Mutating a nanobody against hypoxanthine phosphoribosyltransferase

The target is hypoxanthine phosphoribosyltransferase from Sphingobacteriaceae.

Target sequence: MNPETVTVADKSFKLMISAESIAERIKVIGEQINHDFADQKPVLIGILNGCFLFMADLVKEINVDCEIAFMKVSSYHGGMESKRVITEDYDLKMDVSNRHLIIIEDIVDTGNTMRFIVDKLTARNPASVSVATLLHKPDAMEQNLDLQYVAFKIENKFVVGYGLDYKGLGRNLNEIYQVVL

Starting nanobody, numbered sequentially along the chain: QVQLQESGGGLVQAGGSLRLSCAASERIRWLQVVGWFRQGPGKEREFAAAIVTYDGSTYYADSVKGRFTISRDNDKNTVYLQMNSLKPDDTAVYYCAADRAELLYGIDEEEEYDYWGQGTQVTVSS

This is the structural model for those sequences.
Amino acid sequence: MNPETVTVADKSFKLMISAESIAERIKVIGEQINHDFADQKPVLIGILNGCFLFMADLVKEINVDCEIAFMKVSSYHGGMESKRVITEDYDLKMDVSNRHLIIIEDIVDTGNTMRFIVDKLTARNPASVSVATLLHKPDAMEQNLDLQYVAFKIENKFVVGYGLDYKGLGRNLNEIYQVVL
Amino acid sequence: QVQLQESGGGLVQAGGSLRLSCAASERIRWLQVVGWFRQGPGKEREFAAAIVTYDGSTYYADSVKGRFTISRDNDKNTVYLQMNSLKPDDTAVYYCAADRAELLYGIDEEEEYDYWGQGTQVTVSS
Repeated sequence: MNPETVTVADKSFKLMISAESIAERIKVIGEQINHDFADQKPVLIGILNGCFLFMADLVKEINVDCEIAFMKVSSYHGGMESKRVITEDYDLKMDVSNRHLIIIEDIVDTGNTMRFIVDKLTARNPASVSVATLLHKPDAMEQNLDLQYVAFKIENKFVVGYGLDYKGLGRNLNEIYQVVL
Repeated sequence: QVQLQESGGGLVQAGGSLRLSCAASERIRWLQVVGWFRQGPGKEREFAAAIVTYDGSTYYADSVKGRFTISRDNDKNTVYLQMNSLKPDDTAVYYCAADRAELLYGIDEEEEYDYWGQGTQVTVSS
């Protein structure tokens, strides 16, 4: 069977993960979070921009009282000190001390960005910090991190779709595609 | 975290059968894959079988295909390995392993499984 192929900017990509598979995994992860955080009023913190589809679909599966917040970090400036002001009116002046935090991310590959975020949030004395990621590349991992909810473990290949981009494009694809070399 | 407990090992004559069990501390449908690995005397640990727990898809090493059957019981949070037509070469410590993520590669690679049991000895005498 030839997988479906799409073009994003100057590269070809072939289907890796269908929309149906993504939805099935999100349903299970939501169920786990509902069980694990019953009566704890977790704060779900989406890491923009890539989290947006995963976050949106995951929160539909959350049946416990929860709060929703967002962060954005720059990978170039995030390697030193990067603070982005989110200009959305409903964001964000939030005291997270003694709160149960769940970081929602599209992908953890080296873990460097996630290590930074976890350290930053931990310094604010939450009750707990958990990570939910749609994708993880175990072979690329450079950090010692606990990832409590992982939808898919994938090979160390470049991917686009469902929030993930190449050159700013492809985030709006309903499925996840891997690069054709 | 997830705890896995194997049982059902023992001594059996060649040609015989054993059924191994792996009980999980959390709901089995939250573990996307459960597998069995084995390590014979003086050998590296090797893949034997795996089941994708939510839909029942199964995978087998060539050395056990047709003789071993992996199955699940969601109500008991247990995965089973039925081992038939056992041979002396099947003598090993059998480990249950599991992962919460869907593995898009390496279902037969031990490095991809985050959770492991302590192992149960199977000895097949000639």

All structures here are computer predictions, and every outcome is calculated from the modelled interface rather than measured.

What does E112W do in the binder's CDR3 loop, where the glutamate lies near the like charge of target D139 and hydrogen-bonds through its backbone to target K153? The mutation is predicted to be advantageous, and this mutant becomes the template, the design on which further mutations are made. Tryptophan keeps the backbone bond, rests against target P138, D139, K153 and I154, and hydrogen-bonds to D139, probably replacing repulsion with a close fit. Meanwhile, binder Y105 loses contact with target I154, and binder E109 now lies near target D139.

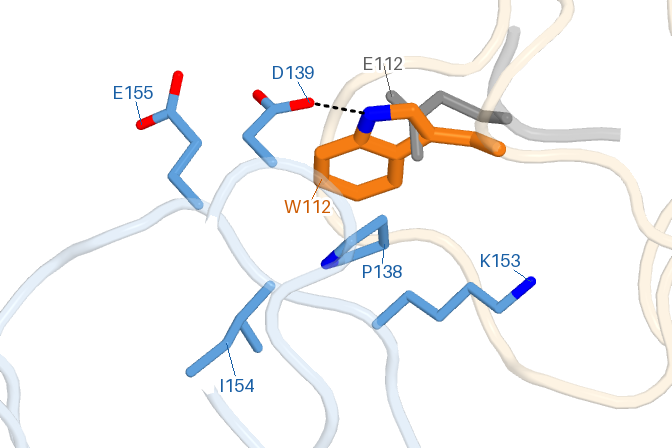
E112W with target P138, D139, K153, I154 and E155, showing the old side chain in gray, the new one in orange and target residues in blue. Only one of the repeated predictions is pictured each time, with dashes for its possible hydrogen bonds; the description keeps to bonds found in a majority of the models.

What if E109K reverses the charge of that binder glutamate near target D139? This is predicted to be advantageous, and K109 joins W112 in the template. The lysine forms a salt bridge with D139, so the gain may come from the new attraction, the end of a repulsion, or both.

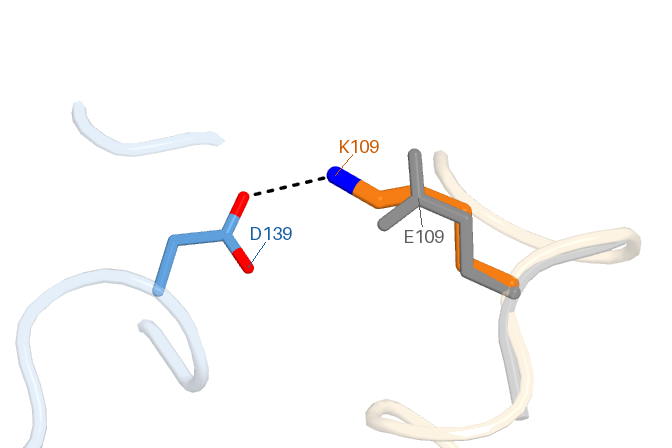
E109K beside target D139.

How does E102I fare, given that binder E102 contacts target F152 and pairs its backbone with those of target A151 and K153? It is predicted to be tolerated, with no real gain, so the template stays. Isoleucine retains these interactions and adds contact with target R25. Backbone hydrogen bonds need no particular side chain, which may explain the indifference.

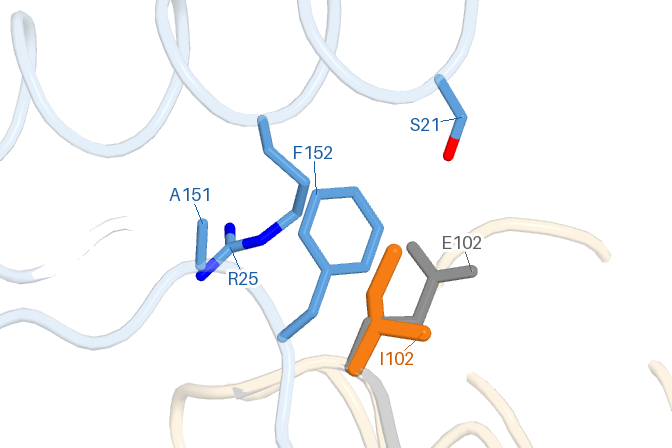
E102I with target S21, R25, A151 and F152.

Binder D99 lies against target K153 and forms a salt bridge with it, so what follows from D99E? The prediction is that it is damaging, and the template keeps aspartate. Glutamate makes the same contacts, which therefore do not explain the result. Its extra length may simply fit less comfortably.

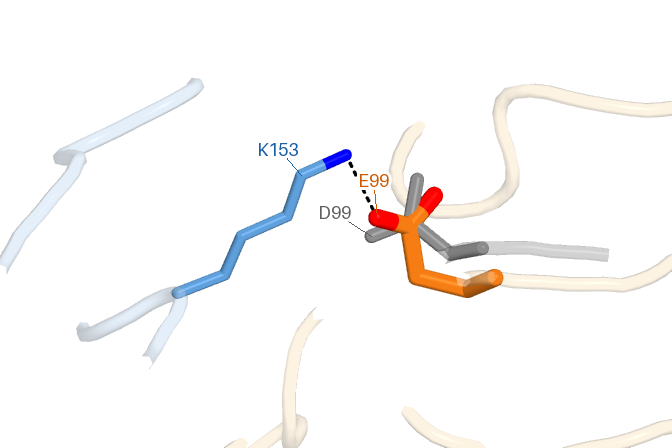
D99E beside target K153.

What about L104V, at a binder leucine that nestles among target M16, I17, F152 and I154 and shares a backbone hydrogen bond with target K153? Valine is predicted to be tolerated, leaving the template unchanged. Of those partners it loses only M16, while binder K109 gains a salt bridge to target E155 and binder Y105 loses its contact there. A smaller aliphatic group seems sufficient for this hydrophobic patch.

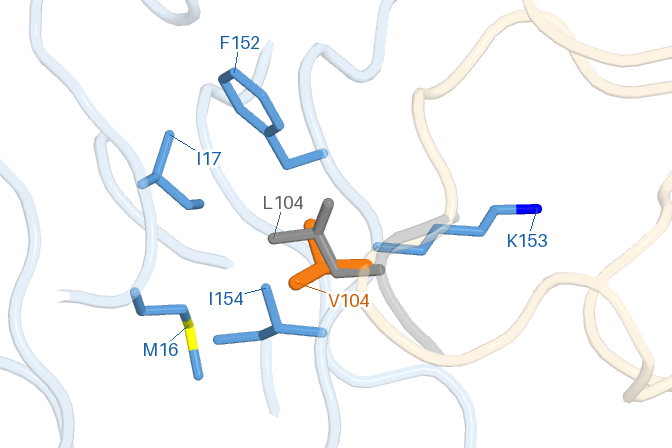
L104V with target M16, I17, F152, K153 and I154.

What comes of R27L/Y105F/W112Y, where binder R27 grazes target H35, binder Y105 meets target E155, and binder W112 covers target P138, D139, K153 and I154? The combination is predicted to be neutral and is not carried forward. L27 has no stable partner, and Y112 keeps its hydrogen bonds but lies only against target P138 and D139. F105 spreads over target P138, D139, K153, I154 and E155, perhaps making up for the smaller ring at 112.

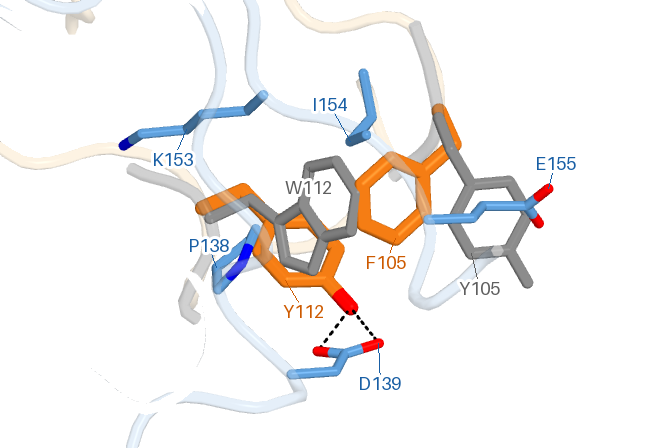
W112Y and Y105F with target P138, D139, K153, I154 and E155.

And Y105F alone, which removes the hydroxyl from the binder tyrosine lying against target E155? It is predicted to be tolerated, and the template stands. With W112 present, phenylalanine contacts only E155, as tyrosine does, suggesting that the hydroxyl contributes little.

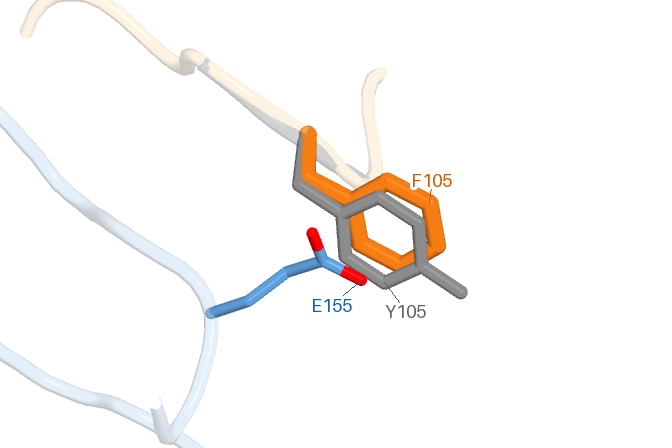
Y105F beside target E155.

What happens with A101L, at a binder alanine in contact with target V150, F152 and K153? The mutation is predicted to be severely damaging and is dropped. The mutant cannot be placed reliably on the target, so its contacts are unknown. The likely reason is that a site suited to a methyl group has no room for leucine.

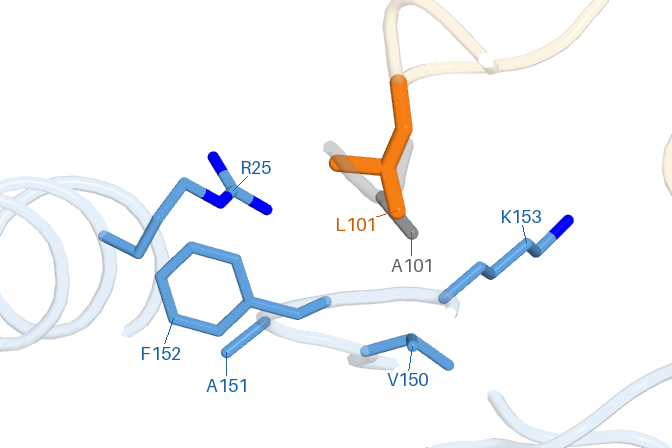
A101L with target R25, V150, A151, F152 and K153.

How does R29E/A101I/E102Y compare, changing the binder's salt bridge to target E31, the same alanine, and the glutamate beside target F152? This set is predicted to be very damaging, with no dependable binding arrangement, and the template is retained. Crowding at 101 would agree with the leucine result, but binder E29 could also repel target E31, and the tyrosine's effect cannot be separated out.

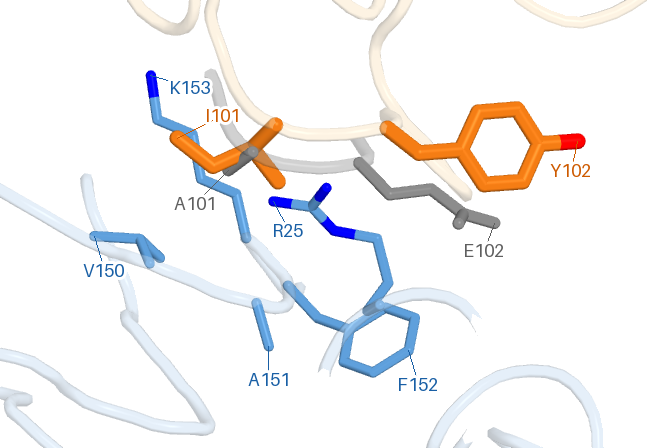
A101I and E102Y with target R25, V150, A151, F152 and K153.

What is the effect of D99Q/Y105R/W112F, which alters the binder's salt bridge to target K153, its tyrosine at target E155 and its tryptophan at target D139? The predicted effect is heavily damaging, and none of these mutations is kept. No trustworthy complex emerges. Glutamine lacks the charge to pair with lysine, and phenylalanine has no side-chain hydrogen-bond donor, but the loss cannot be assigned to any one of the three.

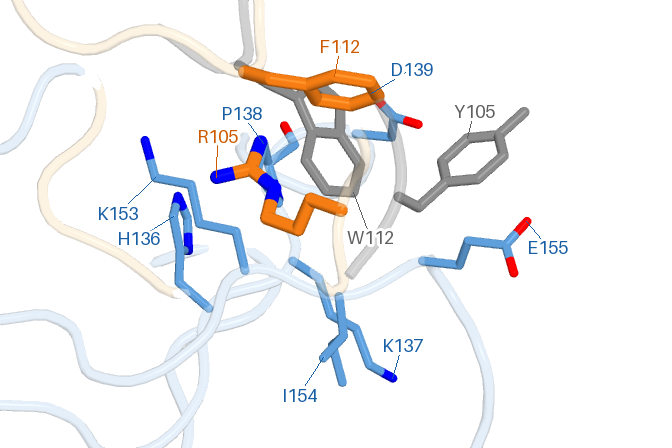
W112F and Y105R, laid onto the template's pose, with target H136, K137, P138, D139, K153, I154 and E155.

Binder K109 forms a salt bridge with target D139, so how does K109Y turn out? It is predicted to be damaging, and lysine stays. Tyrosine hydrogen-bonds to target E155 instead, and binder L104 loses contact with target F152. The cost may reflect a bulky ring disturbing the loop as well as the missing charge pair.

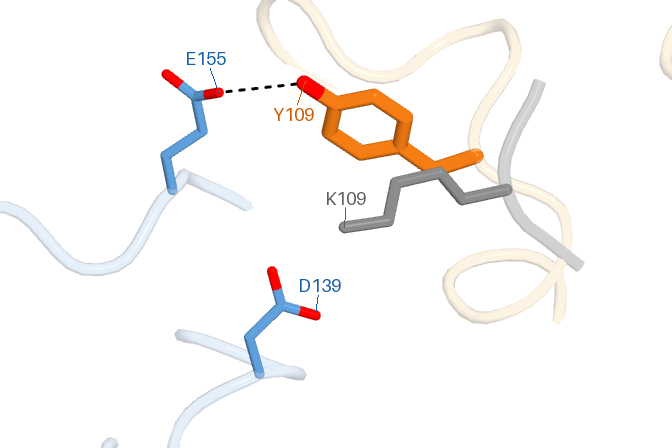
K109Y with target D139 and E155.

What of D55E/E102I/K109A, involving a binder CDR2 aspartate with no regular partner, the glutamate at target F152 and the lysine paired with target D139? Together they are predicted to be tolerated, without displacing the template. E55 and A109 make no lasting contact, while I102 again reaches target R25. The salt bridge is dispensable in this setting, perhaps because avoiding a negative charge at 109 matters most, or because the other mutations compensate.

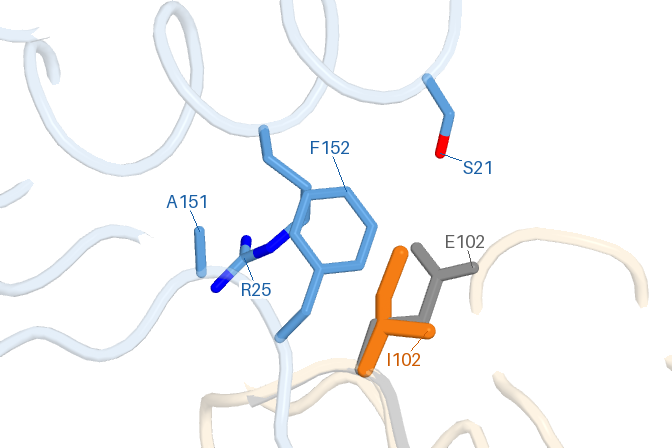
E102I in the triple mutant, with target S21, R25, A151 and F152.

Where does Q32W/L103Q/L104F lead, when these binder residues respectively touch target R25, target K153 and the hydrophobic patch around target F152? It is predicted to be strongly damaging and is set aside. W32 and F104 have no stable contacts, the backbone bond from 104 disappears, and Q103 only brushes K153, although binder W30 gains a backbone hydrogen bond to target Q32. The larger rings may not fit, but the individual effects are unresolved.

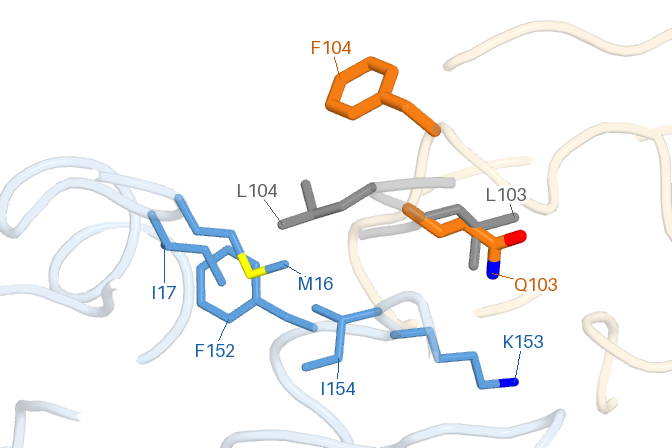
L104F and L103Q with target M16, I17, F152, K153 and I154.

What does D99N/Y105G/D114V do, replacing the binder aspartates that form salt bridges with target K153 and the tyrosine beside target E155? The change is predicted to be damaging, so the template holds. N99 hydrogen-bonds to K153, V114 and G105 scarcely reach their former partners, binder A101 loses target F152, and binder L104 loses target M16. Removing the negative charges around the lysine is a plausible cause, though it is not tested alone.

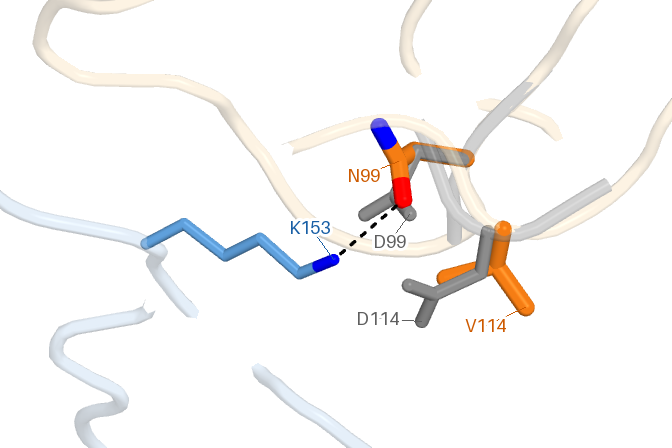
D99N and D114V around target K153.

How do E102I/L104V/Y105G behave together, at binder residues that respectively meet target F152, the patch around target I17, and target E155? The combination is predicted to be advantageous and becomes the template. I102 adds target R25, V104 keeps all of leucine's partners including target M16, and their backbone bonds persist. G105 hardly contacts E155, and binder R100 loses its hydrogen bond to the backbone of target Q148. Since E102I and L104V are each neutral alone, glycine's flexibility may let them settle together, but no mutant isolates its role.

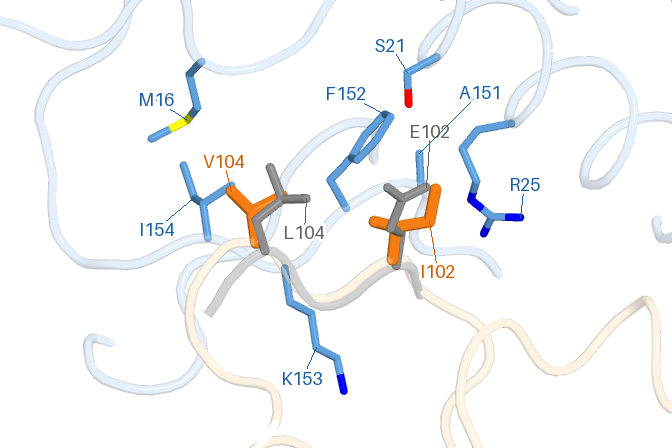
L104V and E102I with target M16, S21, R25, A151, F152, K153 and I154.

What if L103N replaces the binder leucine that leans against target K153? Asparagine is predicted to be damaging, and the template keeps leucine. The new residue makes only glancing contact with K153, probably because a short polar side chain covers the lysine's hydrocarbon stem poorly.

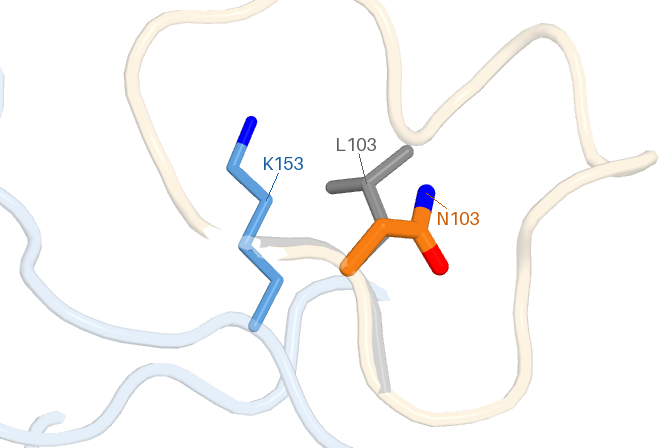
L103N beside target K153.

What results from Y54L, at a binder CDR2 tyrosine with no consistent target contact? The swap is predicted to be tolerated but is not adopted. Leucine just skims target E24, so the position is probably too peripheral to matter much.

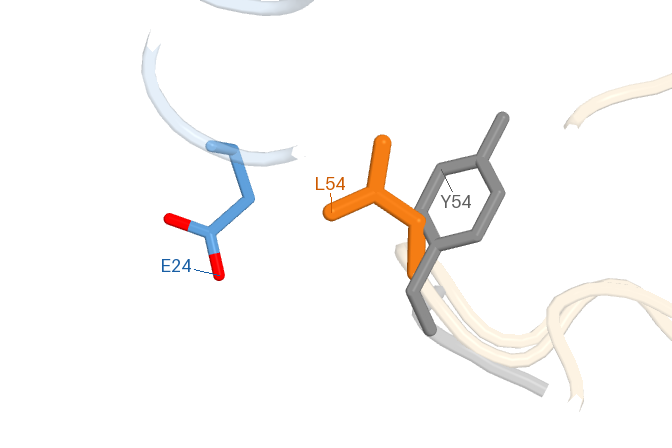
Y54L beside target E24.

Which design comes out best overall? It is the template carrying E102I/L104V/Y105G/E109K/W112 in place of the original CDR3 residues, the last arising from E112W. It is predicted to be far better than the starting nanobody, and its interface is modelled with confidence.

Final sequence: QVQLQESGGGLVQAGGSLRLSCAASERIRWLQVVGWFRQGPGKEREFAAAIVTYDGSTYYADSVKGRFTISRDNDKNTVYLQMNSLKPDDTAVYYCAADRAILVGGIDKEEWYDYWGQGTQVTVSS

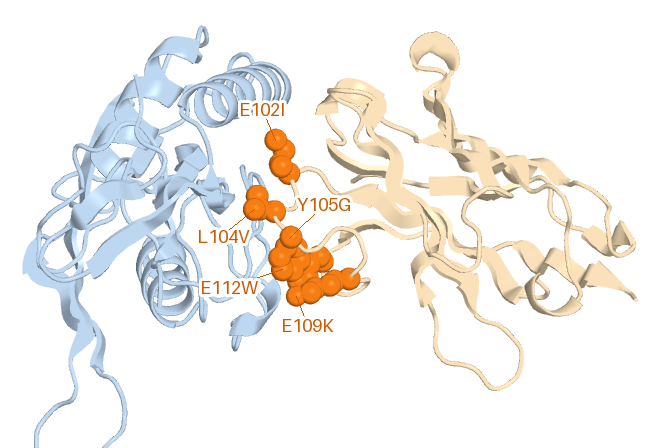
The whole final complex, with the target pale blue, the binder pale orange and the side chains that differ from the start as orange spheres.

What does this target want from a binder? The predictions favor a CDR3 whose backbone at 102 and 104 pairs with target A151 and K153. Along that stretch they favor a small alanine at binder 101, a hydrophobic leucine at 103 and an aliphatic residue at 104, with I102, V104 and G105 helping as a set. Target K153 is central, with binder D99 and D114 matching its charge and nonpolar groups lying alongside it. Near target P138 and D139, the preference is for a large aromatic able to hydrogen-bond at binder 112, and for lysine at 109, although alanine passes there in one combination. In CDR1, binder R29, W30 and Q32 supply the contacts with the target helix bearing R25, E31 and H35.

The predictions argue against acidic residues near target D139, and against bulk at binder 101, a longer acid at 99, a short polar residue at 103 or tyrosine at 109. Combinations that neutralize binder D99, or put large rings at binder 32 and 104, also fare poorly.